# Design review: a minibinder against a Hydrogenedentes monooxygenase

The binder covered a surface made of helices, a proline-containing loop and the strand that follows it on the antibiotic biosynthesis monooxygenase from a Hydrogenedentes bacterium. All structures and binding effects described here were computed, and none was measured in a laboratory.

Target sequence: MISVIAKIPLQEGKADEFTEAFKEVAKGVATEEGNFLYSLNFSKKEPDLAVIMERYQDKEALGVHSESDHYKAFGPRIKDLVAGPPEVVIMKEIIVA

Starting binder, 73 residues: MQRRVRRLLLEYLDENFIELFMLFFGELIEEALDSDDDELQERVDEFFEEFRELWEEIERRRRRRRRRRRRND

Predicted structure:
């Protein structure tokens, strides 16, 4: 299984607008049979850094996500909210409890 | 002529950065379906470094435009 962390820097004060856009893409992600986690997270230290945590069955499931209509629709909704390039790490899950 | 084309491409990238990032990331994953996990991570790291550099160029251009506007105000 694959874990993904996506860090998306937001313009100051845009976390609520980003959250609304995330709710819409998350509805589409819920239809992906190969997705097992899709959560949006903010920390107190970095209130304008959106952290999305994701889990997929395999690379094919990640490909289905990245080619989906709901993923493609997400970009336009957040384009004016971001303050920097996304940083994405893709990891193999070694041990899951 | 080439400078004009490059400038127009950078303006397009500036206006569509996230959409293009997401599009090309999807193409990278599709191309790498047969790759092993270490190769995929290397290609992903290279991809993000390239887009980070493009973002820095866009930011330098945005800062030049903001300075021009402040002097006119």
């Amino acid at each position: 299984m694959i874990s993904v962390i996506a860090k998306i820097p937001l313009q100051e004060g845009k976390a609520d607008e980003f959250t609304e856009a995330f709710k819409e893409v998350a509805k589409g992600v819920a239809t992906e049979e190969g997705n097992f986690l899709y959560s949006l997270n903010f920390s107190k230290k970095e209130p304008d850094l959106a952290v999305i945590m994701e889990r997929y069955q395999d690379k094919e499931a990640l490909g289905v996500h990245s080619e989906s209509d709901h993923y493609k629709a997400f970009g336009p909704r957040i384009k004016d909210l971001v303050a920097g390039p996304p940083e994405v790490v893709i990891m193999k899950e070694i041990i899951v409890a | 002529m080439q400078r004009r084309v490059r400038r127009l491409l950078l303006e397009y990238l500036d206006e569509n950065f996230i959409e293009l990032f997401m599009l090309f990331f999807g193409e990278l994953i599709e191309e790498a379906l047969d790759s092993d996990d270490d190769e995929l991570q290397e290609r992903v790291d290279e991809f993000f470094e390239e887009f980070r550099e493009l973002w820095e160029e866009i930011e330098r251009r945005r800062r030049r435009r903001r300075r021009r506007r402040r002097r006119n105000d």

The binder's first helix laid I18, F21 and M22 across a largely nonpolar patch spanning target Y71 to P86. Its connecting loop met target K59 and E60, and its second helix placed F48 on target V88 and W55 on target A83, G84 and P85.

Each mutant was made from, and compared with, the best design so far, called the parent sequence. Residues belong to the binder unless marked as the target's.

## 1. E15Q+L33I+F51Y

E15Q+L33I+F51Y was a poorer predicted binder and was dropped. E15 and L33 had made backbone hydrogen bonds with target K79 and K59, respectively, while F51 grazed target P85. The mutant could not be placed reliably, so its contacts offered no explanation.

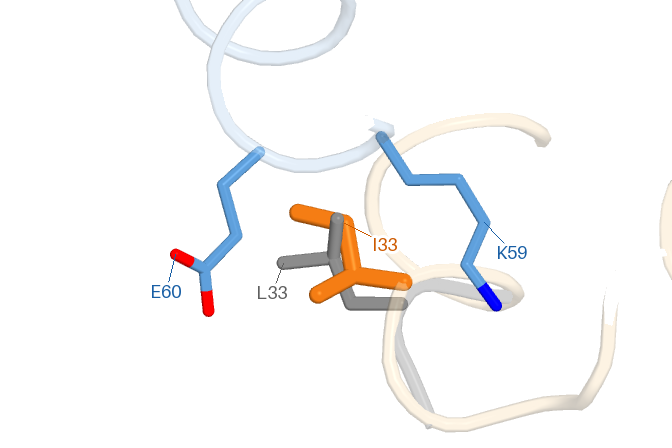
L33I beside target K59 and E60, with the old side chain gray, the new one orange and target residues blue. The close-ups each come from a single predicted structure, whose polar contacts are dashed; some don't hold up in repeat predictions, and the text doesn't count them.

## 2. D37E+F48M+R71I

D37E+F48M+R71I gave a better predicted binder and became the parent sequence. E37 rested against target K92, which the shorter aspartate had scarcely reached. Flexible M48 kept the contact with target V88 and added target E87. Position 71 made no lasting contact either way, so the other two substitutions seemed the likelier contributors.

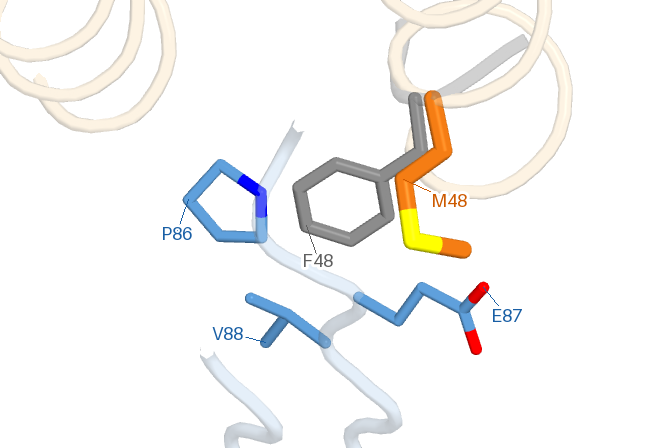
F48M beside target P86, E87 and V88.

## 3. E30N+E59M

E30N+E59M was a better predicted binder, and both substitutions were kept. E30 had lain near another negative charge, target E67. Neutral N30 hydrogen-bonded to that residue and to the backbone of target G63. Replacing repulsion with hydrogen bonds plausibly helped, although M59, which had no stable target contact, was not tested separately.

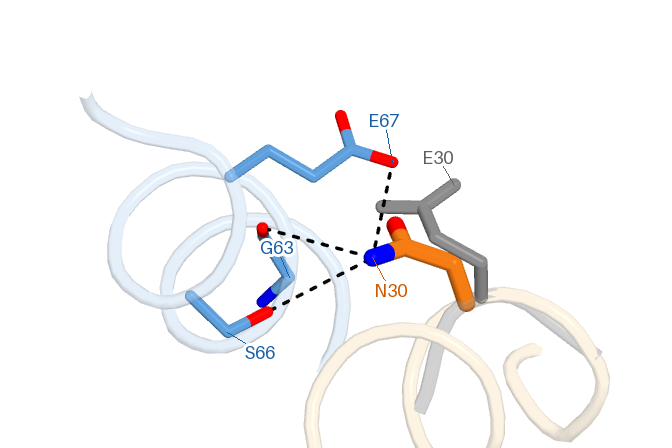
E30N with target G63, S66 and E67.

## 4. E15D+N16V+M22L

A far poorer predicted binder came from E15D+N16V+M22L, and the parent sequence stood. Target K79 lost its backbone hydrogen bond with position 15, its light contact with position 16 and its salt bridge with E19. L22 held target Y71 but lost target F74 and G75. Either set of losses could have mattered.

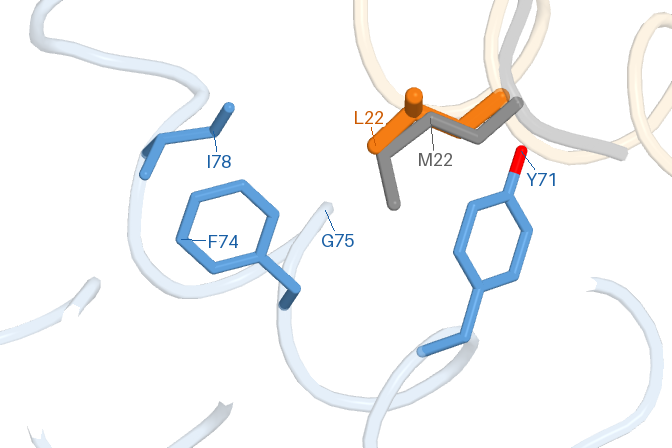
M22L near target Y71, F74, G75 and I78.

## 5. I18M+I29R+E37I

I18M+I29R+E37I was discarded as a much poorer predicted binder. I18 had sat among target I78, K79, V82 and P86, I29 on target L62, and E37 on target K92. No dependable arrangement emerged for the mutant; putting charged arginine against a leucine was one possible cause.

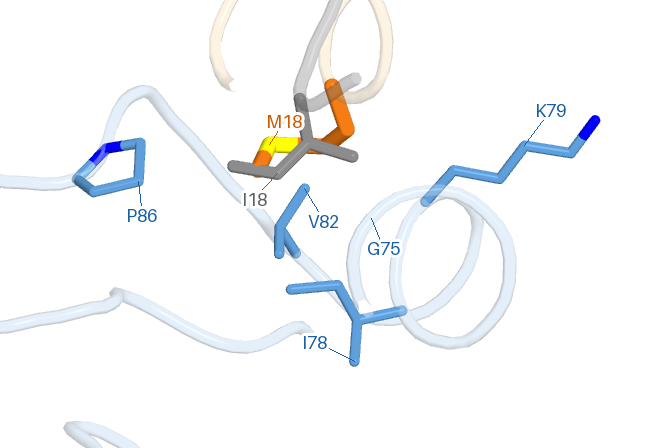
I18M among target G75, I78, K79, V82 and P86.

## 6. E49A+F51M

E49A+F51M was a comparable predicted binder, leaving the parent sequence in place. Position 49 had no stable target contact before or after, and M51 brushed target P85 as phenylalanine had, consistent with the unchanged outcome.

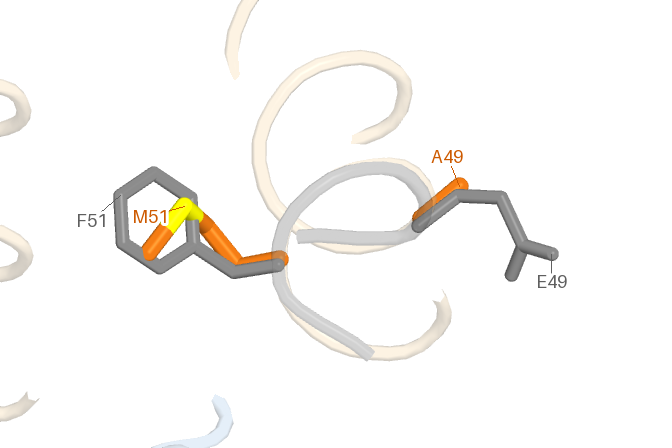
F51M and E49A, with no target residue close enough to be drawn.

## 7. N16Q+G26K+V44E

N16Q+G26K+V44E made a far poorer predicted binder and was not kept. N16 had lightly touched target K79, G26 target S66, and V44 target V88 and I90. The mutant had no reliable placement. Lysine may have crowded the space left by glycine, or glutamate may have been ill suited to the strand's nonpolar side chains.

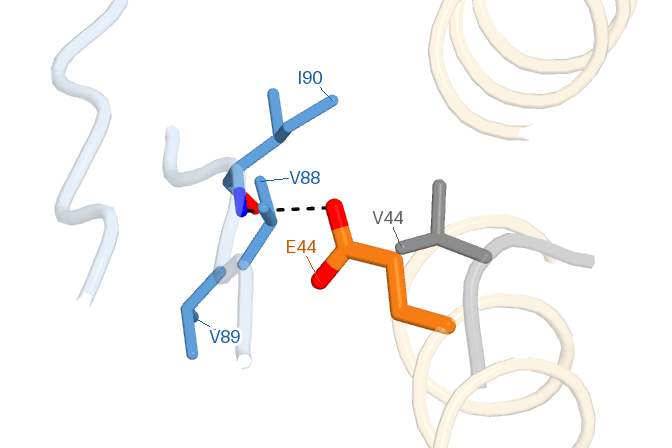
V44E beside target V88, V89 and I90.

## 8. N16W+W55I

With N16W+W55I, the design was a much poorer predicted binder and was set aside. W55 had covered target A83, G84 and P85, while N16 only skimmed target K79. The new complex was too uncertain to inspect. Isoleucine probably could not replace a broad ring on that loop, though added bulk at position 16 may also have hurt.

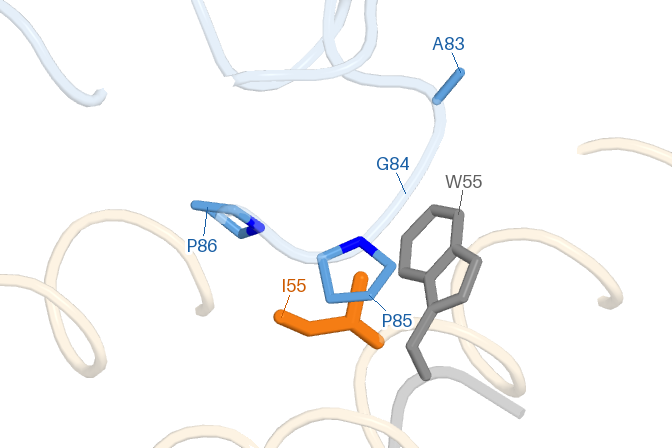
W55I against target A83, G84, P85 and P86.

## 9. M22K+F25Y+Q41M

M22K+F25Y+Q41M was a far poorer predicted binder and was rejected. K22 stayed on target Y71 and G75 but lost target F74, and Y25 exchanged target I90 for target S66. M41 lay along target I90, M91 and K92 without glutamine's hydrogen bond to the strand backbone. The bonds from N30 to target G63 and from E19 to target K79 also vanished. Gains, including a salt bridge from D38 to target K92, apparently did not compensate.

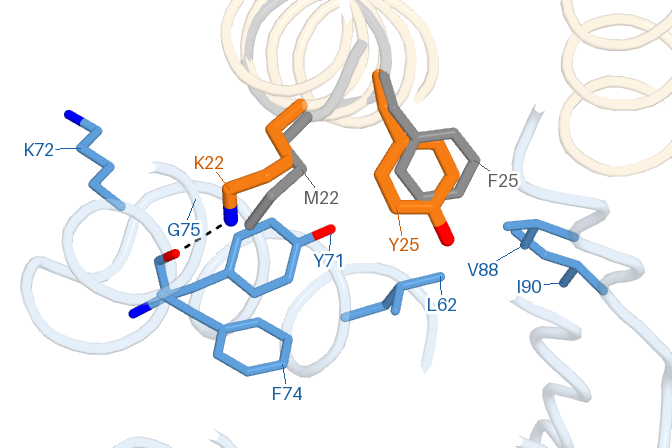
M22K and F25Y with target L62, Y71, K72, F74, G75, V88 and I90.

## 10. I18M+F25L+S35L

I18M+F25L+S35L yielded a better predicted binder and became the parent sequence. M18 traded target K79 for target G75 while keeping its nonpolar neighbors. Smaller L25 only brushed target Y71 and V88, and L35 retained the backbone hydrogen bond with target K59.

Elsewhere, I29 reached target I90 and W55 hydrogen-bonded to the backbone of target A83. E15 and E19 lost their bonds to target K79, suggesting these were dispensable. The result also made I18M a less likely cause of mutant 5's decline.

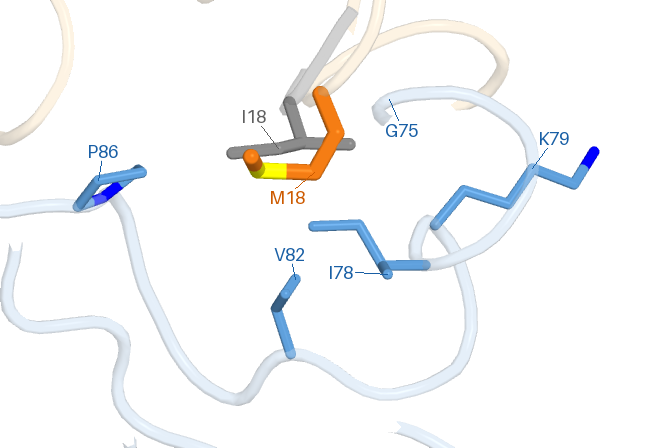
I18M with target G75, I78, K79, V82 and P86.

## 11. E15F+F21L+L25A

E15F+F21L+L25A, a much poorer predicted binder, was dropped. F21 had rested on target P86, whereas E15 and L25 made only glancing contacts. Shrinking two neighboring nonpolar side chains may have hollowed the interface, but no trustworthy arrangement was available to confirm this.

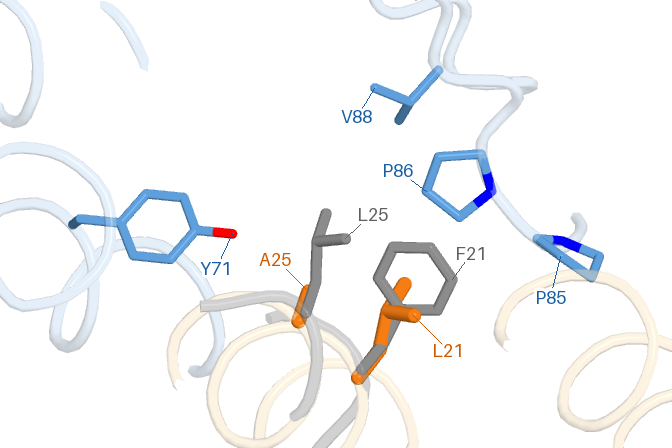
F21L and L25A near target Y71, P85, P86 and V88.

## 12. E15D+M22L+R52Q

E15D+M22L+R52Q was about as good a predicted binder as the parent sequence, which was retained. D15 still grazed target K79, L22 preserved the contacts with target Y71 and F74, and Q52 settled against target P85. Two of these substitutions had appeared in mutant 4, casting suspicion on N16V there, although the surrounding sequence differed.

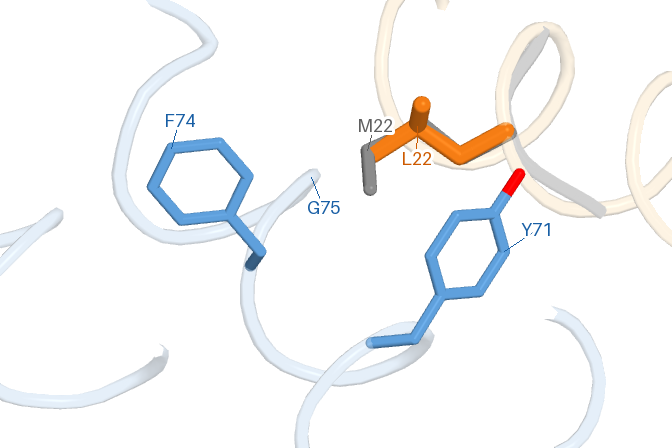
M22L beside target Y71, F74 and G75.

## 13. F17L+F51A

F17L+F51A produced a far poorer predicted binder and went no further. Both smaller side chains lost touch with target P85, and W55 lost its packing and hydrogen bond with target A83. Since methionine had been tolerated at position 51, the likelier problem was losing the F17 ring or too much bulk near this loop.

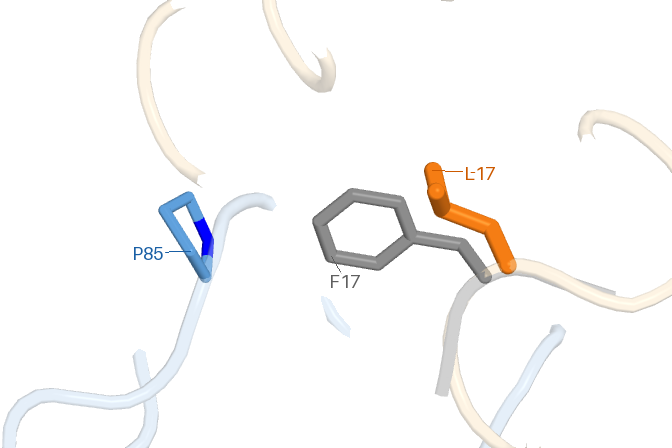
F17L next to target P85.

## 14. L33E+Q41E

L33E+Q41E was a much poorer predicted binder and was not adopted. E33 made a backbone hydrogen bond with target K59 but gave up leucine's packing on target K59 and E60. E41 touched target I90 but lost the hydrogen bonds to the backbone of target V88 and I90, plausibly because glutamate lacks glutamine's amide donor. N30 and W55 also lost their bonds to the target backbone.

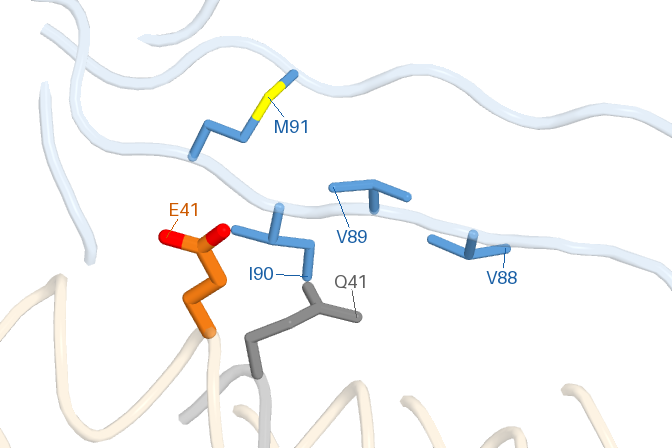
Q41E along target V88, V89, I90 and M91.

## 15. L35K+L40R+Q41K

The parent sequence stayed after L35K+L40R+Q41K gave a far poorer predicted binder. L35 had made a backbone hydrogen bond with target K59, L40 had covered target I90, and Q41 had bonded to the strand backbone. The mutant's position was unresolved. Added positive charge near target K59 and K92 may have compounded the loss of leucine packing and the glutamine amide.

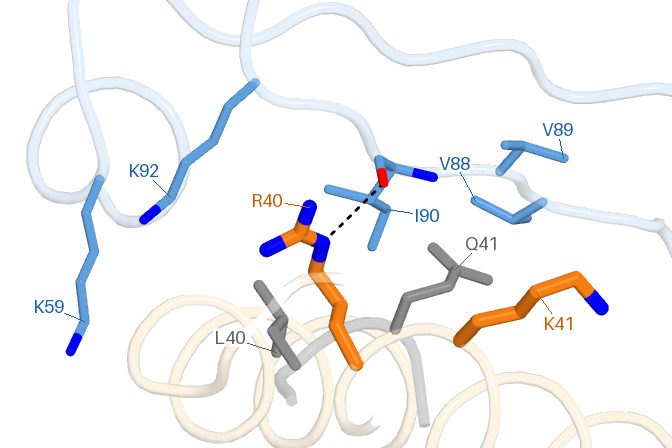
L40R and Q41K with target K59, V88, V89, I90 and K92.

## 16. E15D+M48F+F51L

E15D+M48F+F51L was a much poorer predicted binder and was discarded. D15 gained a salt bridge with target K79 and F48 added contact with target P86, but L51 left target P85 and W55 lost its hydrogen bond to target A83. As in mutant 13, a disturbed fit at this loop may have been costly.

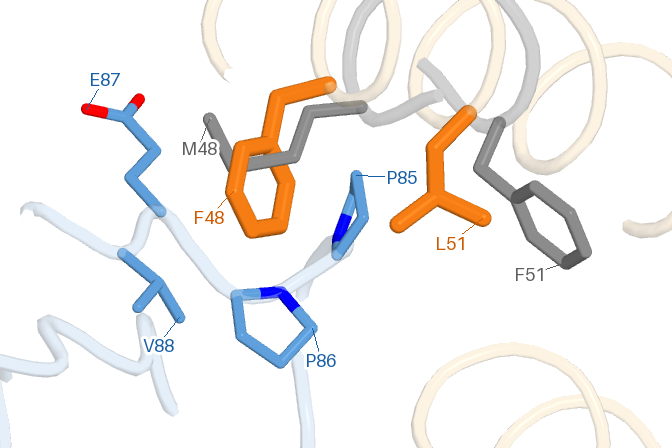
M48F and F51L beside target P85, P86, E87 and V88.

## 17. E19D+M48K+R52I

E19D+M48K+R52I resulted in a far poorer predicted binder and was not carried forward. D19 stayed on target P76 and I52 leaned on target P85. K48 lost target V88 and scarcely reached target E87 despite their opposite charges, suggesting that nonpolar packing mattered more there. M18 also lost target I78, and L33 lost target E60.

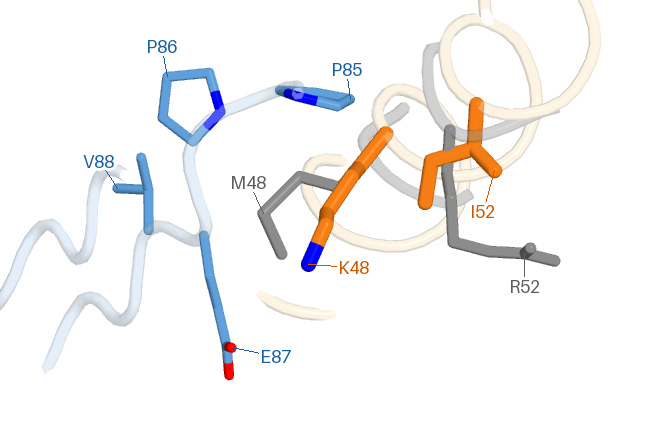
M48K and R52I near target P85, P86, E87 and V88.

## The final design and what the target wants

Mutant 10 was the best design and a far better predicted binder than the start. It carried I18M+F25L+E30N+S35L+D37E+F48M+E59M+R71I, and its interface was modelled with confidence.

Final sequence: MQRRVRRLLLEYLDENFMELFMLFLGELINEALDLDEDELQERVDEFMEEFRELWEEIMRRRRRRRRRRRIND

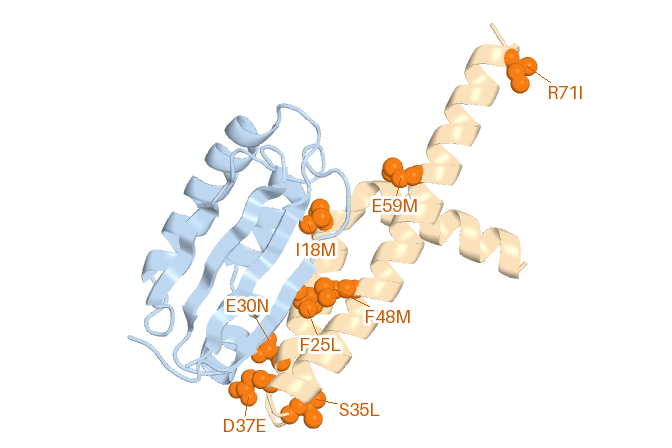
The whole final complex, with the target pale blue, the binder pale orange and side chains that differ from the start as orange spheres.

Because substitutions came in groups, individual preferences remain inferences. The predictions favored aromatic F17, F21 and W55 around the target loop from A83 to P86. They also favored nonpolar side chains nearby: M18 by target I78 and V82, methionine or possibly leucine at position 22 by target Y71 and F74, I29 and L40 on target I90, and M48 on target V88. The favored polar contacts were the neutral amides of N30, at target G63 and E67, and Q41, along the strand backbone, with E37 near target K59 and K92.

The predictions argued against charging the nonpolar positions, shrinking the rings at 17, 21 and 55, or replacing the Q41 amide. New salt bridges did not rescue mutants that lost packing and hydrogen bonds to the target backbone.